The target is a NUMOD4 domain-containing protein from Enterococcus.

Target sequence: DKMMQKEIWRPIKGYEGLYEISNLGKIKSNFRQGSTTDFLKISNNGNGYMMVRLCKNGKAKKYYLHRLLAQTFIDNPEDKPQVNHINENRSDNRLENLEWVTQKENNNHGNHNLNSAISKRSGKAKKIVQLDLDGNELGRFDFLIEAAKTVNGNSINISRAARNIRNRETAYGYKWRYE

Starting minibinder sequence: DEDEEEDDPIIRLLALLVAQDAIAELGPDPDANQEVLDDIQLIIELAGPEERRVFRRARRIVRRAIREQ

In silico complex, binder last:
């Protein structure tokens, strides 16, 4: 279905001439650094939201990808202040999954952050299991930090994937589970 | 929990490394920043004793960094 959708590029407001964003959620730089076609790195903030760093005048700021997308491609005639993920998957930034909402509408849409936050089961340590994308076990670690070192990654991101925080199942090209 | 064992340099170093990764995720949105702290807290709740000390210290460092923004 991606093959049937035409990619459309628009300048990012406030960064005209510096960055463009596509309707598919890609961001490219218009710097003079040559002809590389590399897209900007889009990172998960650990709570499912995708973030990008944009630089202007030597100063970098982080922005939510869904907000940049909505500001660029989705009309907001009522000036609603927030952008919501309709299916509650914060990493699913397809335009059809985004809508402008008021703060009240957003609070009523769901309290899924609260449902995930207080799951306190046991004080006993559980091992972290590393899996390939097909679900085959590759290894186990007594410590989250050890697992993170193996992939040169952020231990918090591995935990997020292992707990499926905000429907996230992968980090660093692997699946992760607590034992 | 509030009682700190002897200052263990390995725990301190690991906590700083974890905190540096988390601080790199912080931005201008206080709700997003709170989510970083909450995710560290969830790690603490599942961690064994040694890792719990690391992540508790890391969370404290991150919270201070948020206040100083």
């Amino acid at each position: 279905d991606k093959m049937m959708q035409k990619e459309i590029w628009r300048p990012i407001k406030g960064y005209e001439g510096l960055y463009e964003i596509s309707n598919l959620g890609k961001i490219k730089s218009n710097f003079r650094q040559g002809s590389t076609t590399d897209f900007l790195k889009i990172s998960n903030n650990g709570n499912g939201y995708m973030m990008v760093r944009l630089c202007k005048n030597g100063k970098a700021k982080k922005y939510y990808l869904h907000r940049l997308l909505a500001q660029t491609f989705i009309d907001n005639p009522e000036d609603k202040p927030q952008v919501n993920h309709i299916n509650e998957n914060r990493s699913d930034n397809r335009l059809e999954n985004l809508e402008w909402v008021t703060q009240k509408e957003n609070n009523n849409h769901g309290n899924h952050n609260l449902n995930s936050a207080i799951s306190k089961r046991s004080g006993k340590a559980k091992k972290i299991v590393q899996l390939d994308l097909d679900g085959n076990e590759l290894g186990r670690f007594d410590f989250l930090i050890e697992a993170a070192k193996t992939v040169n990654g952020n231990s918090i991101n591995i935990s997020r994937a292992a707990r499926n925080i905000r429907n996230r199942e992968t980090a660093y090209g692997y699946k992760w589970r607590y034992e | 929990d509030e009682d700190e064992e002897e200052d263990d340099p390995i725990i301190r170093l690991l906590a700083l490394l974890v905190a540096q990764d988390a601080i790199a995720e912080l931005g201008p949105d206080p709700d997003a920043n709170q989510e970083v702290l909450d995710d560290i807290q969830l790690i603490i709740e599942l961690a064994g004793p040694e890792e719990r000390r690391v992540f508790r210290r890391a969370r404290r460092i991150v919270r201070r960094a948020i206040r100083e923004q």

All structures and binding effects described here are computed predictions, not measurements.

## Variant 1

The substitutions are A to N at position 32, which has no lasting target contact, and L to N at position 42, where leucine lies against target R163 and hydrogen-bonds to it through the backbone. Computed binding goes down sharply, so the starting design remains the parent sequence. Binder N42 still touches target R163, but the hydrogen bond is gone. Losing leucine may be the cause, though neither substitution is tested alone.

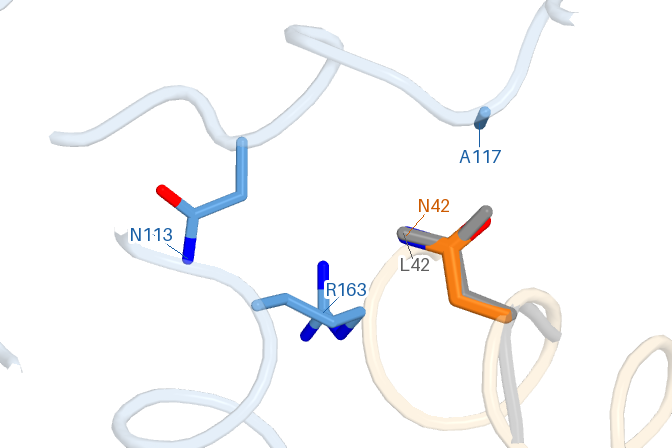
L to N at position 42, old side chain in gray and new in orange, with target N113, A117 and R163 in blue. Here and below, any dashes link polar atoms that lie close in one sampled model; a bond that most other predictions lack is treated as absent in the text.

## Variant 2

This variant pairs D to Q at position 21, which rests on target N154, with A to P at position 32, which has no steady partner. The modelled interaction gets stronger, and both enter the parent sequence. Binder Q21 keeps its contact, while P32 meets target Y64 and binder L42 reaches target I165. Proline may help by setting a rigid ring against the tyrosine early in helix 2.

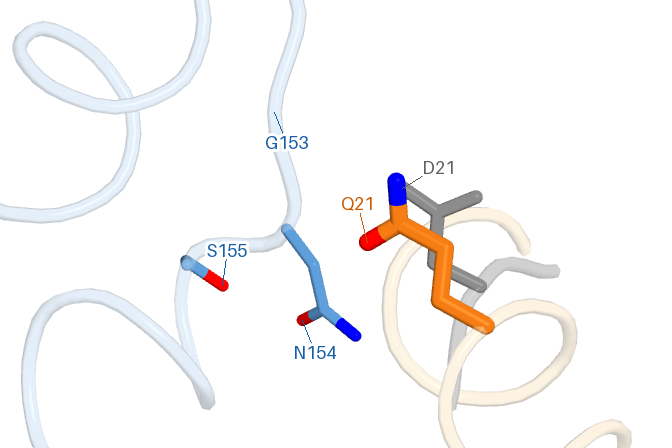
D to Q at position 21, with target G153, N154 and S155.

## Variant 3

Two helix 2 residues without stable target contacts change: P to K at position 30 and E to D at position 45. The pair is predicted to be very damaging and is dropped. Binder K30 reaches target Y49, and binder D45 hydrogen-bonds to target S116 and touches K120, while the contact with target I165 disappears. These contacts do not readily explain so large a loss.

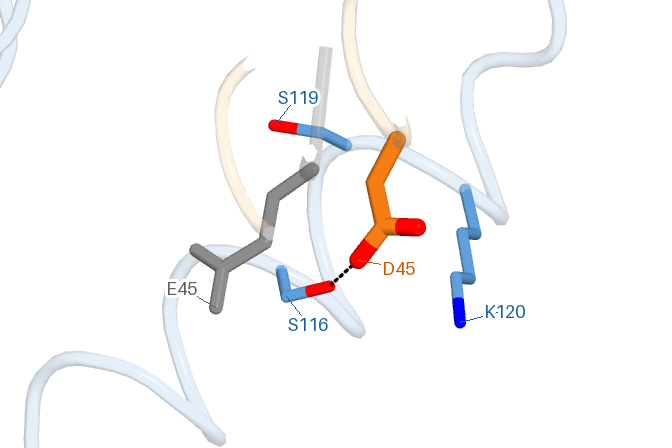
E to D at position 45, with target S116, S119 and K120.

## Variant 4

L to I at position 14 alters a residue lying on target I145, and D to F at position 38 alters one with no regular partner. The pair is predicted to be tolerated, with about the same binding, and the parent sequence stays. Binder I14 preserves the nonpolar contact and F38 finds none, which probably accounts for the similarity.

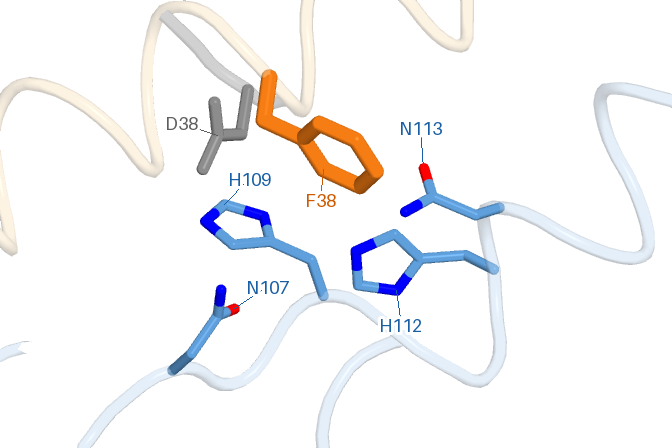
D to F at position 38, with target N107, H109, H112 and N113.

## Variant 5

G to S at position 27, a loop residue without a steady contact, accompanies F to L at position 55, which leans on target I145 from helix 3. The modelled interaction gets much weaker, and neither is kept. The binder cannot be placed reliably, so no contacts explain this. The loop may need glycine's flexibility, or helix 3 the larger aromatic side chain.

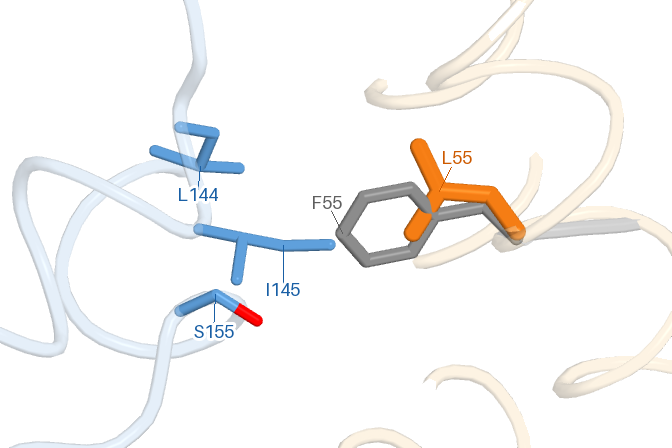
F to L at position 55, overlaid on the parent's pose, with target L144, I145 and S155.

## Variant 6

Next come V to I at position 18, which only grazes target S155 and I156, and L to D at position 46, which sits against target K126 and Y178. Computed binding goes up, and both are carried forward. Binder I18 now touches target I145. Binder D46 forms salt bridges with target K126 and R163 and a backbone-to-backbone hydrogen bond with K126, while binder L42 gains a backbone hydrogen bond to R163 but leaves target I165. An acid plausibly suits this basic patch better than leucine, although the larger side chain at 18 may also contribute.

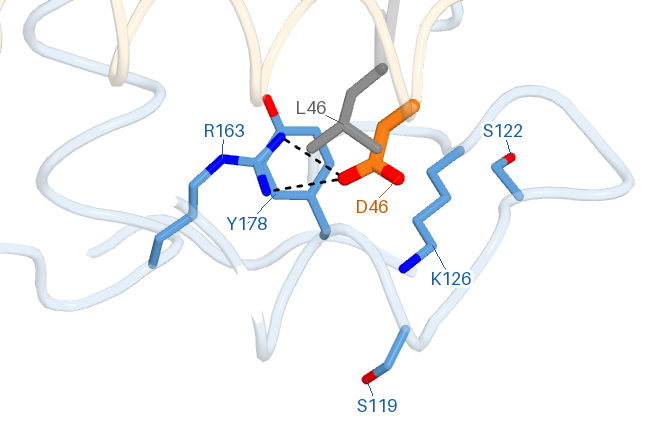
L to D at position 46, with target S119, S122, K126, R163 and Y178.

## Variant 7

This variant combines I to S at position 10, L to E at position 13, D to S at position 31 and V to I at position 54. The first two have no lasting contacts, position 31 brushes target N106, and position 54 rests on target I145. The set is predicted to be advantageous and joins the parent sequence. Binder S31 hydrogen-bonds to target N106, binder I54 stays on I145, and positions 10 and 13 remain free. The hydrogen bond is a possible reason, but its effect is not isolated.

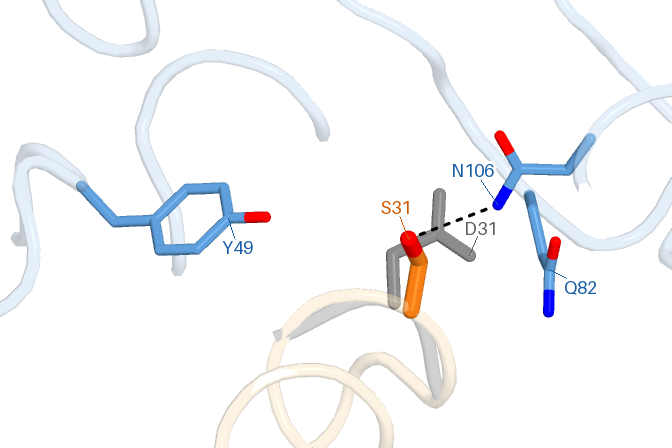
D to S at position 31, with target Y49, Q82 and N106.

## Variant 8

The substitutions are I to F at position 18, P to I at position 30, E to H at position 50 and E to P at position 51. Binder I18 touches target I145, while positions 30 and 50 skim target Q82 and F143, respectively. Binder E51 lies along target F143, L144 and I145, hydrogen-bonding to the backbone of the latter two. Computed binding goes far down, and the set is discarded. No dependable pose emerges. Proline cannot reproduce glutamate's side-chain hydrogen bonds, and phenylalanine may crowd position 18, but both explanations are tentative.

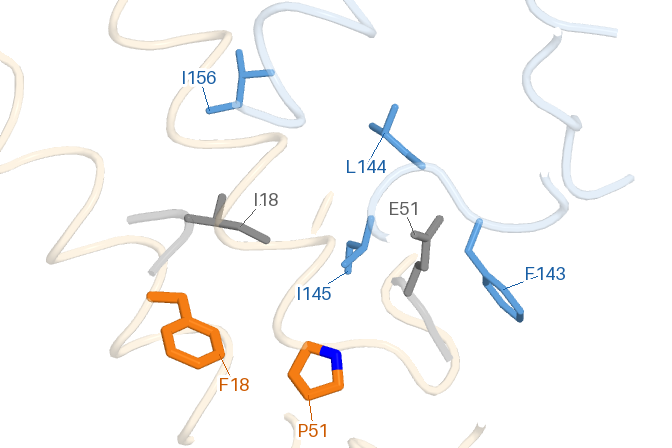
E to P at position 51 and I to F at position 18, overlaid on the parent's pose, with target F143, L144, I145 and I156.

## Variant 9

The loop receives G to F at position 27 and D to N at position 29. In the current parent sequence, the G27 backbone hydrogen-bonds to target Y64, and binder D29 touches Y64 and forms a salt bridge with target R67. The modelled interaction gets far weaker, leaving the parent sequence in place. The binder adopts a different pose in which neither new residue holds a contact. Loss of the charge, of glycine's flexibility, or of both could be responsible.

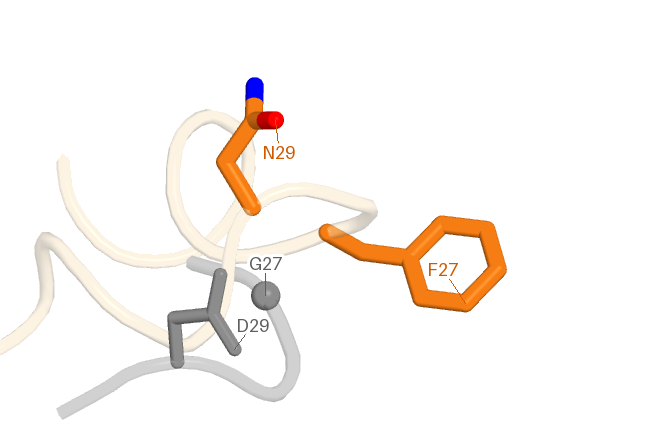
D to N at position 29 and G to F at position 27, with no target residue near enough to draw.

## Variant 10

In helix 1, A to I at position 22 enlarges a residue just reaching target I156, and E to H at position 25 replaces a salt-bridge partner of target R160. This is predicted to be highly damaging and is not retained. Binder I22 settles against I156, but binder I40 loses that contact, binder Q21 leaves target N154, and position 25 has no steady partner. The added packing apparently fails to repay these losses.

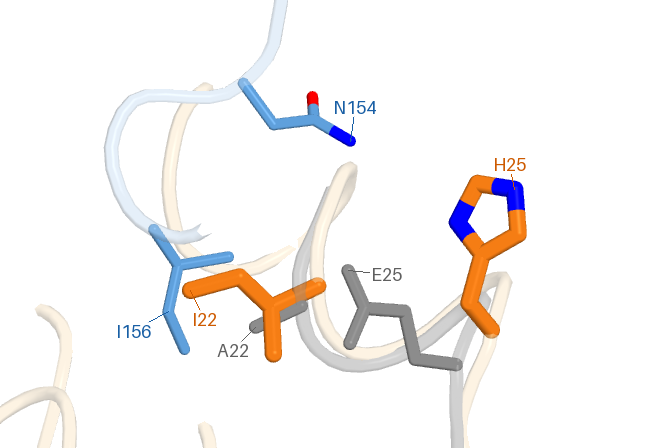
E to H at position 25 and A to I at position 22, with target N154 and I156.

## Variant 11

D to P at position 29 replaces the acid beside target Y64 and R67, and L to S at position 42 shortens the side chain on target R163. Computed binding goes down steeply, so the parent sequence stands. Binder S42 retains its contact and backbone hydrogen bond with R163, but binder P29 disengages, and D46 loses its backbone bond to target K126. The missing loop salt bridge is a likely contributor, perhaps alongside the loss of leucine's bulk.

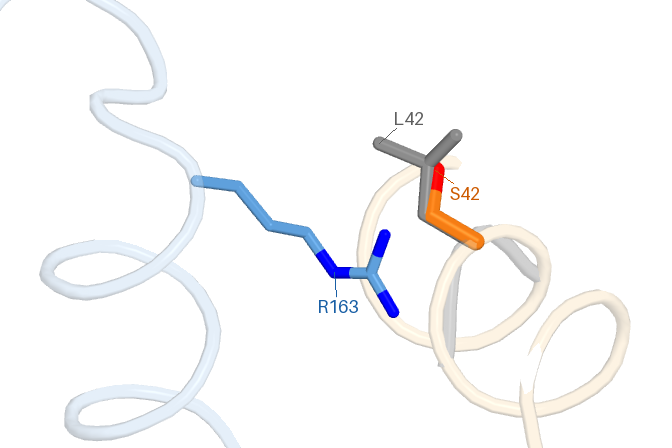
L to S at position 42, with target R163.

## Variant 12

Two charges are reversed: E to R at position 25 and E to K at position 35. Binder E25 pairs with target R160, while binder E35 pairs with target R90 and hydrogen-bonds to target Y49. A much weaker modelled interaction results, and neither substitution is adopted. The binder's placement is uncertain, but repulsion between the new positive charges and the target's arginines is a reasonable inference.

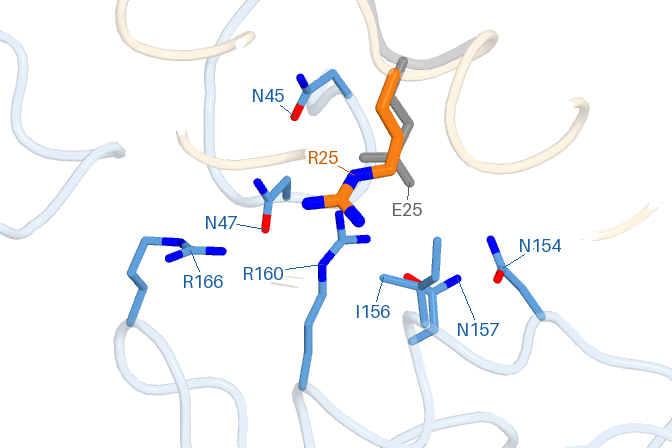
E to R at position 25, overlaid on the parent's pose, with target N45, N47, N154, I156, N157, R160 and R166.

## Variant 13

This variant carries P to F at position 28, D to E at position 29, P to S at position 32 and D to S at position 46. The first three all touch target Y64, with 29 also engaging target R67 and 32 target Y49. Binder D46 bridges target K126 and R163. The combination is predicted to be damaging and is set aside. Positions 28, 29 and 32 lose their contacts, even though 29 remains acidic. Binder S46 hydrogen-bonds to both K126 and R163 but cannot form salt bridges. Either loss might explain the decline.

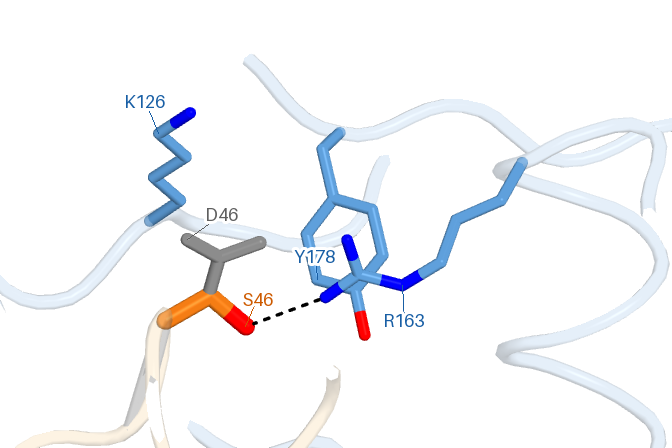
D to S at position 46, with target K126, R163 and Y178.

## Variant 14

Q to E at position 21, which touches target N154, comes with D to S at position 29, the partner of target Y64 and R67. Computed binding goes down, and the parent sequence is unchanged. Binder E21 stays on N154, whereas binder S29 holds no contact. That loss seems to outweigh new packing of binder D39 against target R160 and I165.

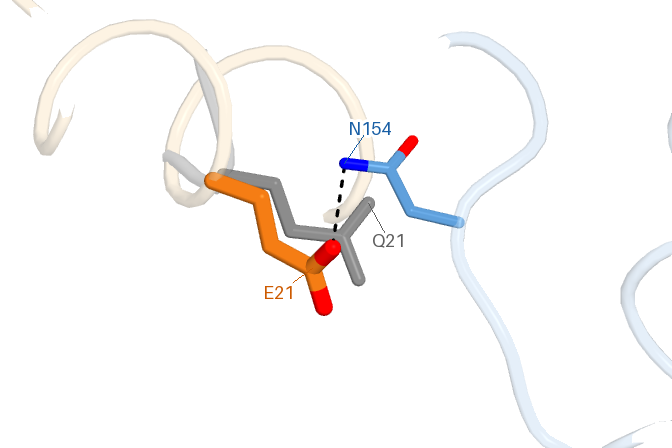
Q to E at position 21, with target N154.

## Variant 15

The substitutions are Q to M at position 21, beside target N154, and L to I at position 42, which lies on target R163 and makes a backbone hydrogen bond to it. The modelled interaction gets much weaker, and both are rejected. Binder M21 keeps its contact and I42 touches target R163 and I165, but the backbone hydrogen bonds from positions 42 and 46 disappear. Isoleucine branches close to the backbone and may disturb how helix 2 sits, though methionine could share the blame.

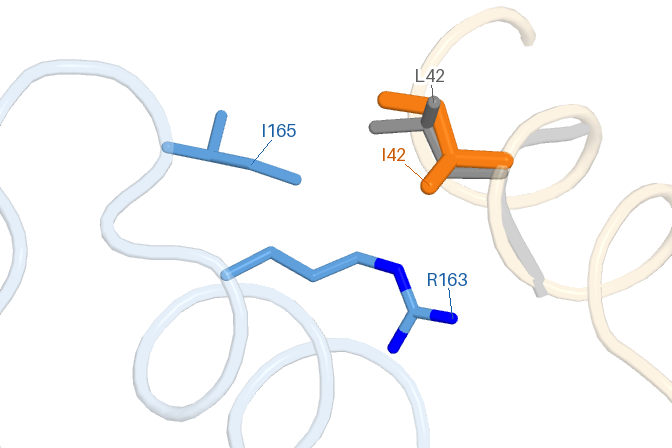
L to I at position 42, with target R163 and I165.

## Final design

Variant 7 is the best overall, with a confidently modelled interface and far stronger predicted binding than the start. It accumulates S10, E13, I18, Q21, S31, P32, D46 and I54.

Final sequence: DEDEEEDDPSIRELALLIAQQAIAELGPDPSPNQEVLDDIQLIIEDAGPEERRIFRRARRIVRRAIREQ

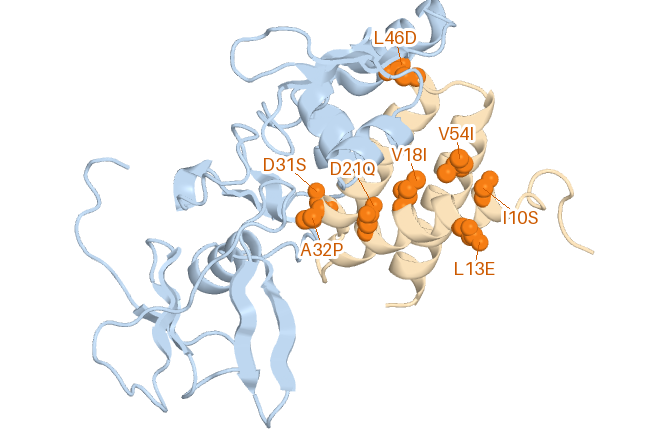
The final complex, with the target in pale blue, the binder in pale orange and side chains that differ from the start as orange spheres.

## What the predictions favor

Because substitutions come in groups, preferences at single positions are inferred. The predictions favor nonpolar binder side chains at 14, 18, 54 and 55 around target I145, and at 40 and 43 against target I156. Beside this patch, binder E51 hydrogen-bonds to the backbone of target L144 and I145.

They also favor binder acids facing the target's basic residues: E25 opposite R160, D29 opposite R67, E35 opposite R90, D39 opposite R160 and R166, and D46 opposite K126 and R163. Binder G27, P28 and P32 fit around target Y64, a small polar residue at 31 suits target N106, and leucine at 42 suits target R163.

Computed binding falls in every variant that replaces binder E25, G27, D29 or L42, even with a similar side chain at 29 or 42. The predictions therefore argue against changing these, against putting positive charges opposite the target's arginines and, more tentatively, against replacing binder P30, E51 or F55.